The starting design is an antibody Fv directed at a bacterial two-component transcriptional regulator of the winged helix family.

The target sequence is MVDAGDLVIDLGAATVTRAGERVHLTPREWGVLQMLVAHRGRLVTQRQLLQTVWGPAYTEETQYLRVYMGQLRRKLETDPAHPRHLITEAGRGYRFEVPAAGERPSEDR

The starting heavy and light chains are VH: EVQLVESGGGLVQPGGSLRLSCAASGYTFDEYDIHWVRQAPGKGLEWIGGIDLVIGAPIFSPKFKGRFTISADTSKNTAYLQMNSLRAEDTAVYYCAREAVIQEFDYWGQGTLVTVSS VL: DIQMTQSPSSLSASVGDRVTITCRASSSSRPSIVHWYQQKPGKAPKLLIYSTSNLYSGVPSRFSGSRSGTDFTLTISSLQPEDFATYYCQQGISGATFGQGTKVEIK

Predicted complex (target, then binder):
């Protein structure tokens, strides 16, 4: 169970709630999110995401990740244009952020 | 309830082509992906690939990338497996299966037999 | 390339026996979940256990799944006549990979 304030992710149950409401994710959307949340705070490379979510035959289709990150941000971020959790590391990959211990849930810009 | 129905199987000569269909009903088609799994007589399950309905592109196992084509027509709630240059080793029952959120296959069709024989 | 190795490949058992089937992943760097399927002759597979240990809807509680390291286990606590079938594990993400199957036969 990962509690990121208004976003609660249960990796065991494969569920996501935002502001107390269940959010439906497609299999690839969940695959991307699960990878990022399982490695939270750390970079997950484009290649790791592609190979894990789409399979070992997929190493260069980075445009898939851009589409899926956009969809995840629209579903999960308060402001998709200024994400607080689903962070791009330009040219390298993506990272999931959780507020530091003791911080209240809040919007970062 | 959720149903998947394969069709299009049959006898085909080596080198031939065959197109399989998977008609889906009982759920919102674009919320799940459809995958193809085959089983040669007396053998185990072998994943071929699926269709990523968000991207509109196939997700292939490495063995099958470049050999087959996977597509879908969302207006007909149908996924397709196009098989070309068929070989005797492609003889199998071909299943379609629905992929749920954690990539489990929760619903399967009853399968369609493809026989590649000279 | 990820492989799932099931053992045993077959077993004979009597009604009432406790049966254990193991599925081992070839790499520990992958996400740690496995799904289990039951297949009877001439029928499509049916989902039995998802996400390592969760019973799918309508599956009897005599079935259970667990994990230890890279080993995933399906257990049938008291085998019933309808449980004679072939069982497959499947590693989920990165394109489905099935184990070779374990045939459970009546002794």
């Amino acid at each position: 169970m990962v509690d990121a304030g208004d976003l609660v992710i249960d990796l065991g149950a494969a569920t996501v709630t935002r502001a107390g409401e269940r959010v439906h994710l497609t299999p690839r959307e969940w695959g991307v999110l699960q990878m990022l949340v399982a490695h939270r705070g750390r970079l997950v490379t484009q290649r790791q995401l592609l190979q894990t979510v789409w399979g070992p035959a997929y190493t260069e289709e980075t445009q898939y990740l851009r589409v899926y990150m956009g969809q995840l941000r629209r579903k999960l971020e308060t402001d998709p244009a200024h994400p607080r959790h689903l962070i791009t590391e330009a040219g390298r990959g993506y990272r999931f952020e959780v507020p530091a211990a003791g911080e209240r849930p809040s919007e970062d810009r | 309830e959720v149903q998947l129905v394969e069709s299009g199987g049959g006898l085909v000569q080596p080198g031939g082509s065959l197109r399989l269909s998977c008609a889906a009903s009982g759920y919102t088609f674009d919320e799940y992906d459809i995958h193809w799994v085959r089983q040669a007589p007396g053998k185990g399950l072998e994943w071929i690939g699926g269709i990523d309905l968000v991207i509109g592109a196939p997700i292939f196992s490495p063995k099958f990338k470049g050999r087959f084509t996977i597509s879908a027509d969302t207006s007909k709630n149908t996924a397709y497996l196009q098989m070309n240059s068929l070989r005797a080793e492609d003889t199998a029952v071909y299943y379609c299966a629905r992929e749920a959120v954690i990539q489990e296959f929760d619903y399967w069709g009853q399968g369609t037999l493809v026989t590649v024989s000279s | 390339d990820i492989q799932m190795t099931q053992s045993p490949s077959s077993l004979s058992a009597s009604v009432g026996d406790r049966v254990t089937i193991t599925c081992r992943a070839s790499s520990s760097s992958r996400p740690s979940i496995v799904h289990w399927y039951q297949q009877k002759p001439g029928k499509a597979p049916k989902l039995l256990i998802y996400s390592t240990s969760n019973l799918y809807s309508g599956v009897p509680s005599r079935f259970s799944g667990s994990r230890s390291g890279t080993d995933f286990t399906l257990t049938i606590s008291s085998l019933q006549p309808e449980d004679f079938a072939t069982y497959y594990c499947q590693q989920g993400i990165s394109g489905a990979t099935f184990g070779q199957g374990t045939k459970v036969e009546i002794k």

All structures and effects on binding here are computed, and none has been tested by experiment. Numbering runs sequentially along each chain, without an antibody numbering scheme. Binder residues are marked heavy or light, and the rest belong to the target.

The heavy chain makes most of the contact. Heavy Asp33 and Glu99 form salt bridges with the target's Arg28, while CDR-H2 lies against Trp54, Tyr58 and the helix bearing Tyr64, Val67 and Tyr68. CDR-H3 reaches Ala14, Pro27 and Trp30, and light Ser94 makes a backbone hydrogen bond with Thr52. Each mutant is built on the best design so far, called the parent, and replaces it only if predicted to bind better.

Heavy Glu31 rests against His24, and light Ile93 grazes Thr52. How does heavy Glu31Ile + light Ile93Asn compare with the parent in affinity? It is predicted to fall far short. The mutant has no reliable bound pose, so its contacts are unknown. Isoleucine may suit the histidine less well than a polar side chain does, but either mutation could be responsible.

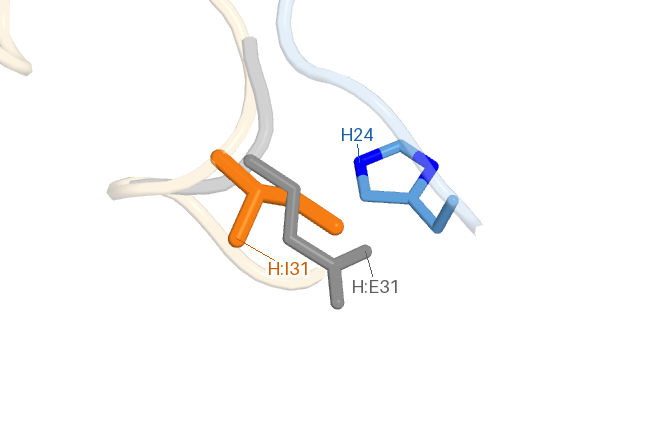
Heavy Glu31Ile is laid onto the parent's pose beside His24, with the old side chain gray, the new one orange and the target blue. Throughout, dashed lines are the polar contacts of just the one model drawn; the text goes by what most predictions agree on, which may be fewer bonds.

Heavy Ile55 packs against Tyr64, Val67 and Tyr68, the backbone of heavy Pro58 bonds to Tyr58, and heavy Val101 touches Trp30. Which way does binding move with heavy Ile55Met + Pro58Leu + Val101Phe? Sharply downward, by prediction. No dependable complex emerges. All the new side chains are hydrophobic but larger or more flexible, so the trouble may be shape.

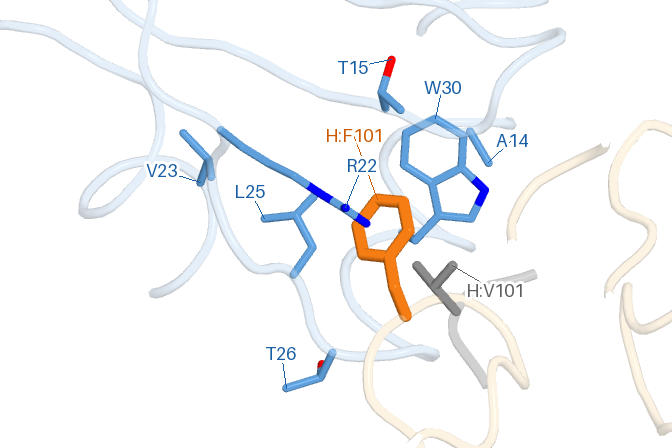
Heavy Val101Phe is shown with target residues including Ala14, Leu25 and Trp30.

Heavy Ile55 lies on the Tyr64 helix, and heavy Ile102 touches Ala14. After heavy Ile55His + Ile102Asn, does the binder hold the target more or less avidly? Less avidly, the model suggests. Heavy His55 keeps the same partners, and heavy Asn102 trades Ala14 for a hydrogen bond to Gln34. Heavy Asp33 also gains Pro27, and heavy Ala57 gains Tyr64. These additions may not repay the cost of putting polar groups where hydrophobic ones were packed.

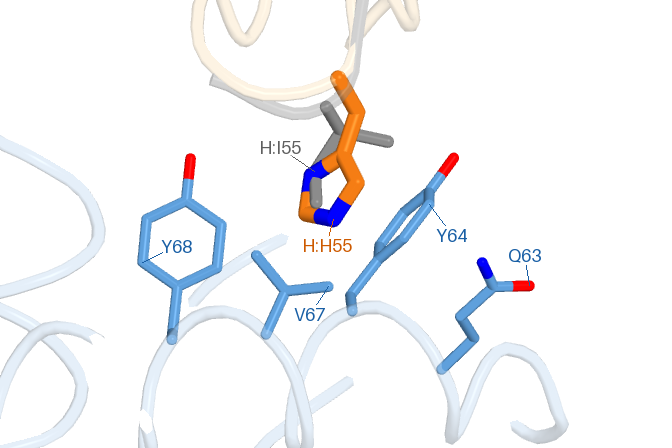
Heavy Ile55His is shown beside Tyr64, Val67 and Tyr68.

Heavy Ala100 only brushes Pro27, and heavy Ile102 still sits on Ala14. What is the effect of heavy Ala100Ser + Ile102Phe? Favourable: predicted binding improves, and this mutant becomes the parent. Heavy Ser100 remains marginal, but heavy Phe102 packs against Arg28, Gly31 and Val53, while heavy Val101 takes over Ala14. Glycine leaves room on a helix surface that a flat ring can fill. That makes the phenylalanine the likelier contributor, though it is not tested alone.

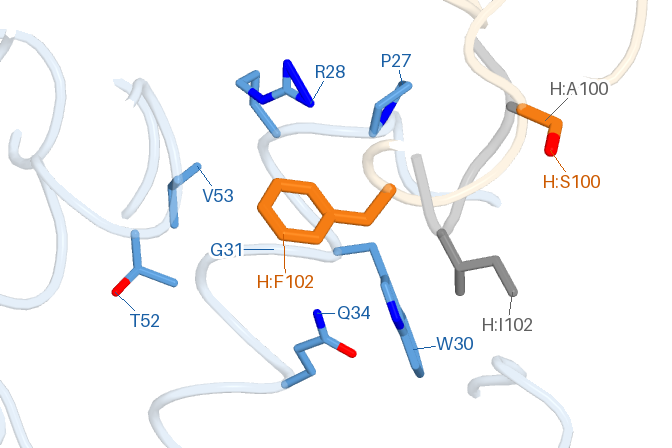
Heavy Ala100Ser + Ile102Phe is shown with target residues including Pro27, Arg28, Gly31 and Val53.

Heavy Glu31 now adds a backbone hydrogen bond to its packing on His24. Heavy Ile55 still meets the Tyr64 helix, and heavy Pro58 bonds to Tyr58. Does heavy Glu31Arg + Ile55Pro + Pro58Thr leave binding better or worse? Much worse, as modelled, with no trustworthy pose. Moving a proline within CDR-H2 could reshape the loop, and the charge reversal beside His24 may add to the cost.

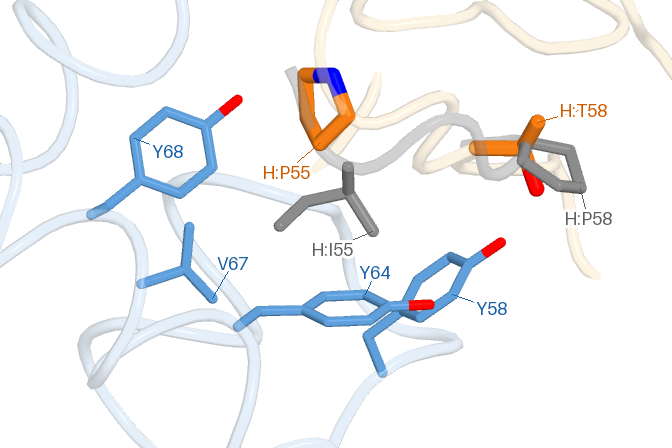
Heavy Ile55Pro + Pro58Thr is laid onto the parent's pose near Tyr58, Tyr64, Val67 and Tyr68.

Heavy Asp52 hydrogen-bonds to Trp54 and Tyr68, and heavy Ile59 packs against Arg28 and Trp54. What does heavy Asp52Gly + Ile59Leu do to the bound state? It is predicted to be strongly destabilised. The model cannot place this mutant with confidence. Glycine removes the carboxylate that can accept bonds from the indole and the phenol, a plausible cause, although leucine's different branching could also matter.

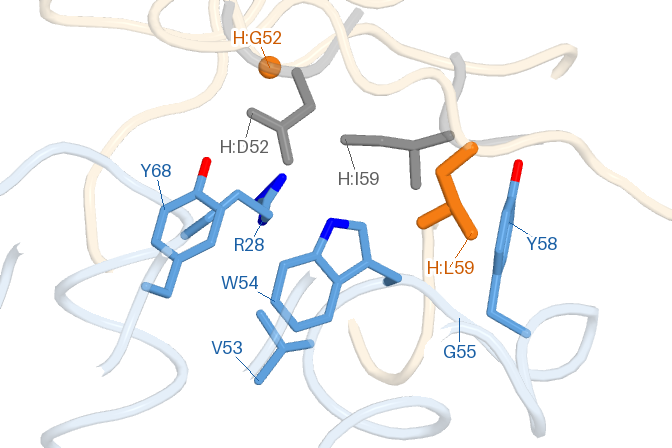
Heavy Asp52Gly + Ile59Leu is laid onto the parent's pose near Arg28, Trp54 and Tyr68.

Heavy Glu31 engages His24, and heavy Val101 touches both Ala14 and Trp30. How does the affinity of heavy Glu31Asp + Val101Phe compare with the parent's? It is expected to be far lower. Heavy Asp31 still touches His24 but loses the backbone bond, and heavy Phe101 keeps Trp30 but loses Ala14. Both mutants carrying this phenylalanine fare badly, hinting that the site suits a compact side chain, but each has other mutations too.

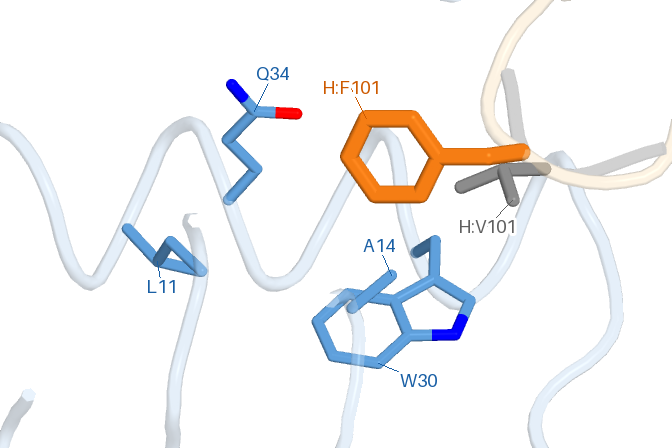
Heavy Val101Phe is shown with Leu11, Ala14, Trp30 and Gln34.

Heavy Glu31 meets His24, heavy Pro58 bonds to Tyr58, and heavy Phe102 covers Arg28, Gly31 and Val53. In which direction does heavy Glu31Gly + Pro58Trp + Phe102Tyr shift binding? Steeply downward in the prediction. Its placement is too uncertain to read contacts from. A lost side chain, a bulky indole and an added hydroxyl arrive together, and their effects cannot be separated.

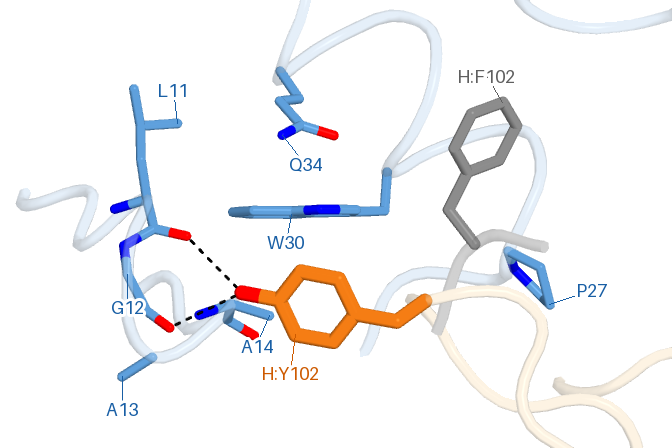
Heavy Phe102Tyr is shown with target residues including Ala14, Pro27, Trp30 and Gln34.

Heavy Ile59 leans on Arg28 and Trp54, and heavy Phe102 lies over Gly31 and its neighbours. Does heavy Ile59Asp + Phe102Tyr bind more or less avidly? Far less avidly, according to the model, and again without a settled pose. Aspartate might seem a good partner for Arg28, but it gives up hydrophobic packing on Trp54. The tyrosine hydroxyl may also be hard to accommodate.

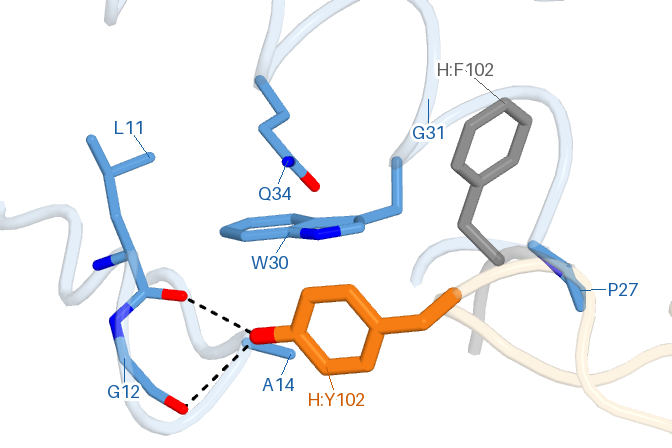
Heavy Phe102Tyr is shown with target residues including Trp30, Gly31 and Gln34.

Light Ser94 now hydrogen-bonds to the backbone of Gln51, and light Gly95 skims Pro56. How does light Ser94Asn + Gly95Arg affect binding? Very unfavourably: predicted binding suffers greatly. Light Asn94 packs against Val53 without the Gln51 bond, and light Arg95 makes hardly any contact with Pro56. This turn may need small residues to present its hydrogen-bonding groups.

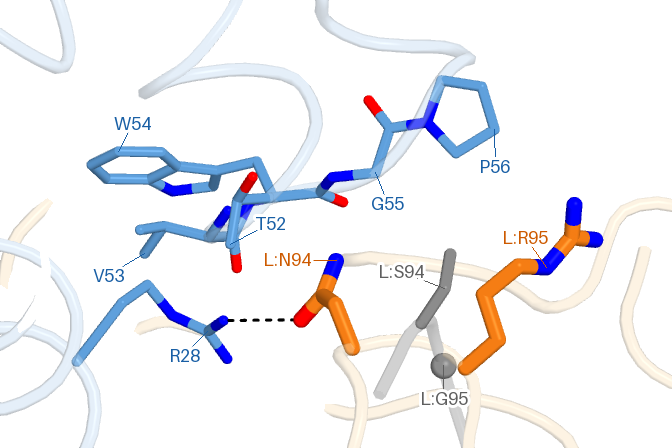
Light Ser94Asn + Gly95Arg is shown near Thr52, Val53 and Pro56, with the parent laid onto the mutant's pose.

Heavy Asp30 scarcely reaches Thr26, and heavy Gln103 makes only glancing contact with Arg28, Thr52 and Val53. Is binding better or worse with heavy Asp30Tyr + Gln103Val? It is computed to be much worse. No convincing pose is found, and the faint original contacts do not explain so large a loss.

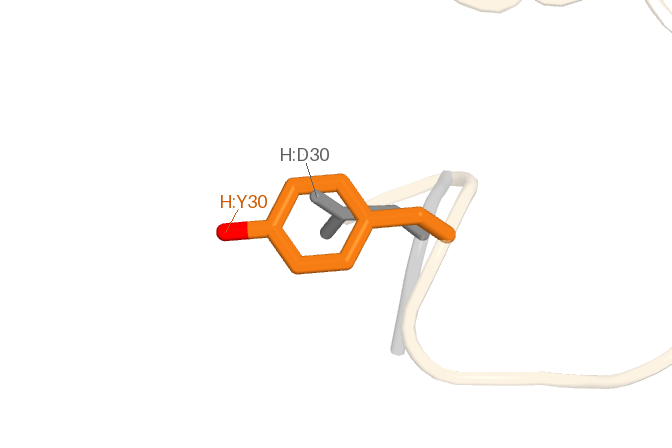
Heavy Asp30Tyr is laid onto the parent's pose, with no target residue close enough to be drawn.

Heavy Asp33 packs against Pro27 and pairs with Arg28, while heavy Ser100 just brushes Pro27. How does heavy Asp33Tyr + Ser100Gly affect the bound state? The prediction is a severe destabilisation. The mutant has no well-defined position on the target. Replacing a salt-bridging carboxylate with a bulky neutral ring is a likely cause, and glycine may also loosen CDR-H3.

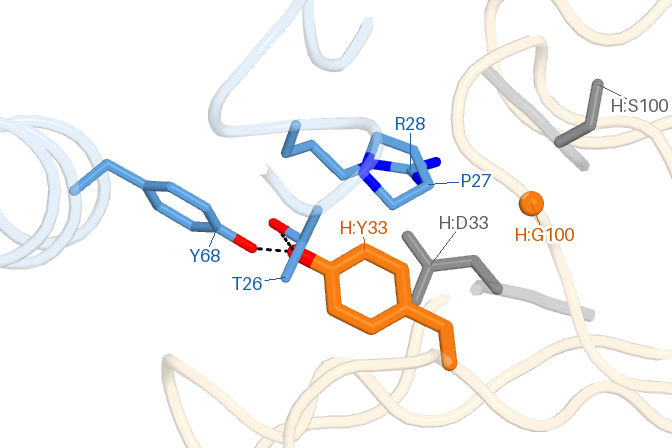
Heavy Asp33Tyr + Ser100Gly is shown with Thr26, Pro27, Arg28 and Tyr68.

Heavy Glu99 touches Pro27 and forms a salt bridge with Arg28. Heavy Gln103 grazes Arg28, Thr52 and Val53, and light Ile93 grazes Thr52. How does heavy Glu99Tyr + heavy Gln103Trp + light Ile93Tyr compare with the parent? It outperforms it in predicted affinity and becomes the new parent.

Heavy Tyr99 packs against Arg28 in place of the salt bridge. Heavy Trp103 bonds to the Thr52 backbone and lies against Trp54 and Gly55. Light Tyr93 hydrogen-bonds to Gln48 and, through its backbone, to Thr52. Elsewhere, heavy Glu31 gains a hydrogen bond to His24 and contact with Thr26, heavy Asp52 packs against Arg28, and heavy Val101 loses Ala14. Aromatic residues that can also hydrogen-bond seem to turn marginal contacts into useful ones, though no single mutation can take the credit.

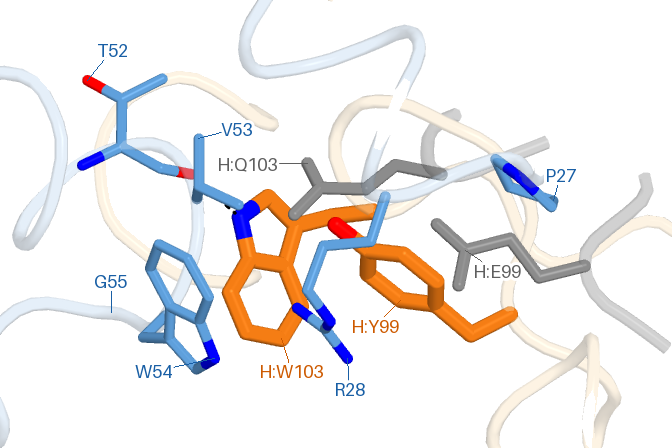
Heavy Glu99Tyr + Gln103Trp is shown with target residues including Arg28, Thr52, Trp54 and Gly55.

Heavy Ile34 has no steady contact with the target, and heavy Pro58 bonds to Tyr58 through its backbone. Which way does heavy Ile34Val + Pro58Glu move binding? Upward: the model favors it, and both mutations are carried forward. Heavy Val34 still makes no steady contact, and heavy Glu58 keeps the backbone bond. Nearby, heavy Ile55 gains Trp54 and heavy Ala57 gains Tyr64. The mutated residues' own contacts do not explain the improvement, so CDR-H2 may simply settle more closely.

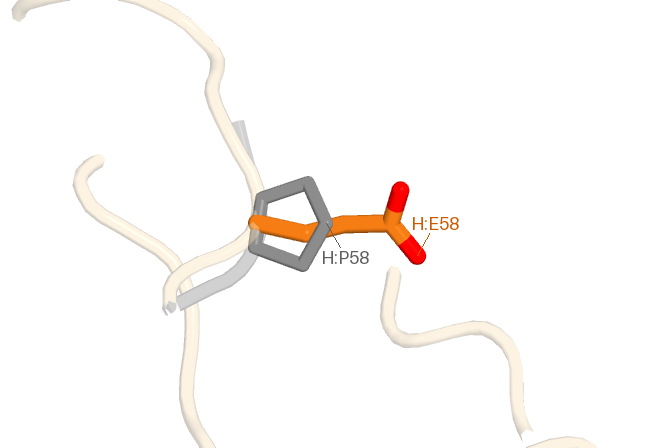
Heavy Pro58Glu is shown, with no target residue close enough to be drawn.

Heavy Ile59 now packs against Trp54 and Tyr58, and heavy Ser100 remains at the edge of Pro27. After heavy Ile59Thr + Ser100Met, is the target held more or less avidly? Much less avidly, the prediction says. Heavy Thr59 keeps Tyr58 but loses Trp54, and heavy Met100 adds no real contact. Heavy Val101 loses Pro27, and the hydrogen bonds from light Tyr93 to Thr52 and light Ser94 to Gln51 disappear. The smaller, more polar threonine may underfill its site, or methionine may displace CDR-H3.

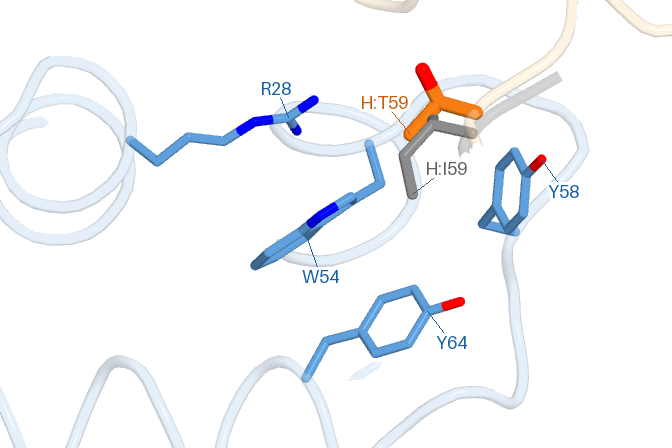
Heavy Ile59Thr is shown with Arg28, Trp54, Tyr58 and Tyr64.

Heavy Tyr99 rests on Arg28, and heavy Trp103 bonds to Thr52 while covering Trp54 and Gly55. What is the effect of heavy Tyr99Glu + Trp103Ile? Strongly unfavourable, by prediction, with no reliable pose. Earlier parents accommodate heavy Glu99, so suspicion falls on the isoleucine, which has neither the indole's broad face nor its hydrogen-bond donor.

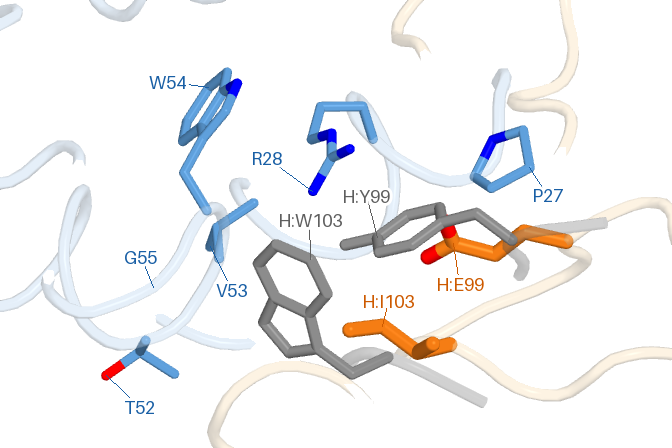
Heavy Tyr99Glu + Trp103Ile is shown with target residues including Arg28, Thr52, Trp54 and Gly55.

The best design overall carries heavy Ile34Val + Pro58Glu + Glu99Tyr + Ala100Ser + Ile102Phe + Gln103Trp and light Ile93Tyr. It is predicted to bind far better than the starting design, with a confidently modelled interface.

Its sequence is VH: EVQLVESGGGLVQPGGSLRLSCAASGYTFDEYDVHWVRQAPGKGLEWIGGIDLVIGAEIFSPKFKGRFTISADTSKNTAYLQMNSLRAEDTAVYYCARYSVFWEFDYWGQGTLVTVSS VL: DIQMTQSPSSLSASVGDRVTITCRASSSSRPSIVHWYQQKPGKAPKLLIYSTSNLYSGVPSRFSGSRSGTDFTLTISSLQPEDFATYYCQQGYSGATFGQGTKVEIK

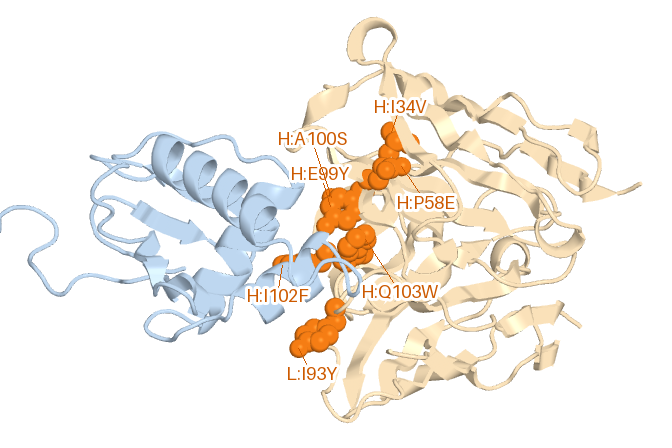
The final complex shows the target in pale blue and the binder in pale orange, with side chains that differ from the start as orange spheres.

For this target, the predictions favor carboxylates at heavy 33 and 52 to pair with Arg28, the latter also bonding to Trp54 and Tyr68. They favor branched hydrophobic side chains at heavy 55 and 59 against the aromatic surface of Trp54, Tyr58, Tyr64 and Tyr68, along with backbone bonds from heavy 58 and 60 to Tyr58. At the edges, heavy Glu31 suits His24, and a compact heavy Val101 suits Pro27 and Trp30.

They also favor well-placed aromatic rings: heavy Tyr99 on Arg28, heavy Phe102 now against Gly31, Gln34, Met35 and Thr52, heavy Trp103 along Thr52, Trp54 and Gly55, and light Tyr93 reaching Gln48. They disfavor losing the carboxylates at heavy 33 and 52, making heavy 55, 59 or 102 more polar, and enlarging heavy 101 or light 94 and 95. Because every mutant combines mutations, these preferences are inferences about each position.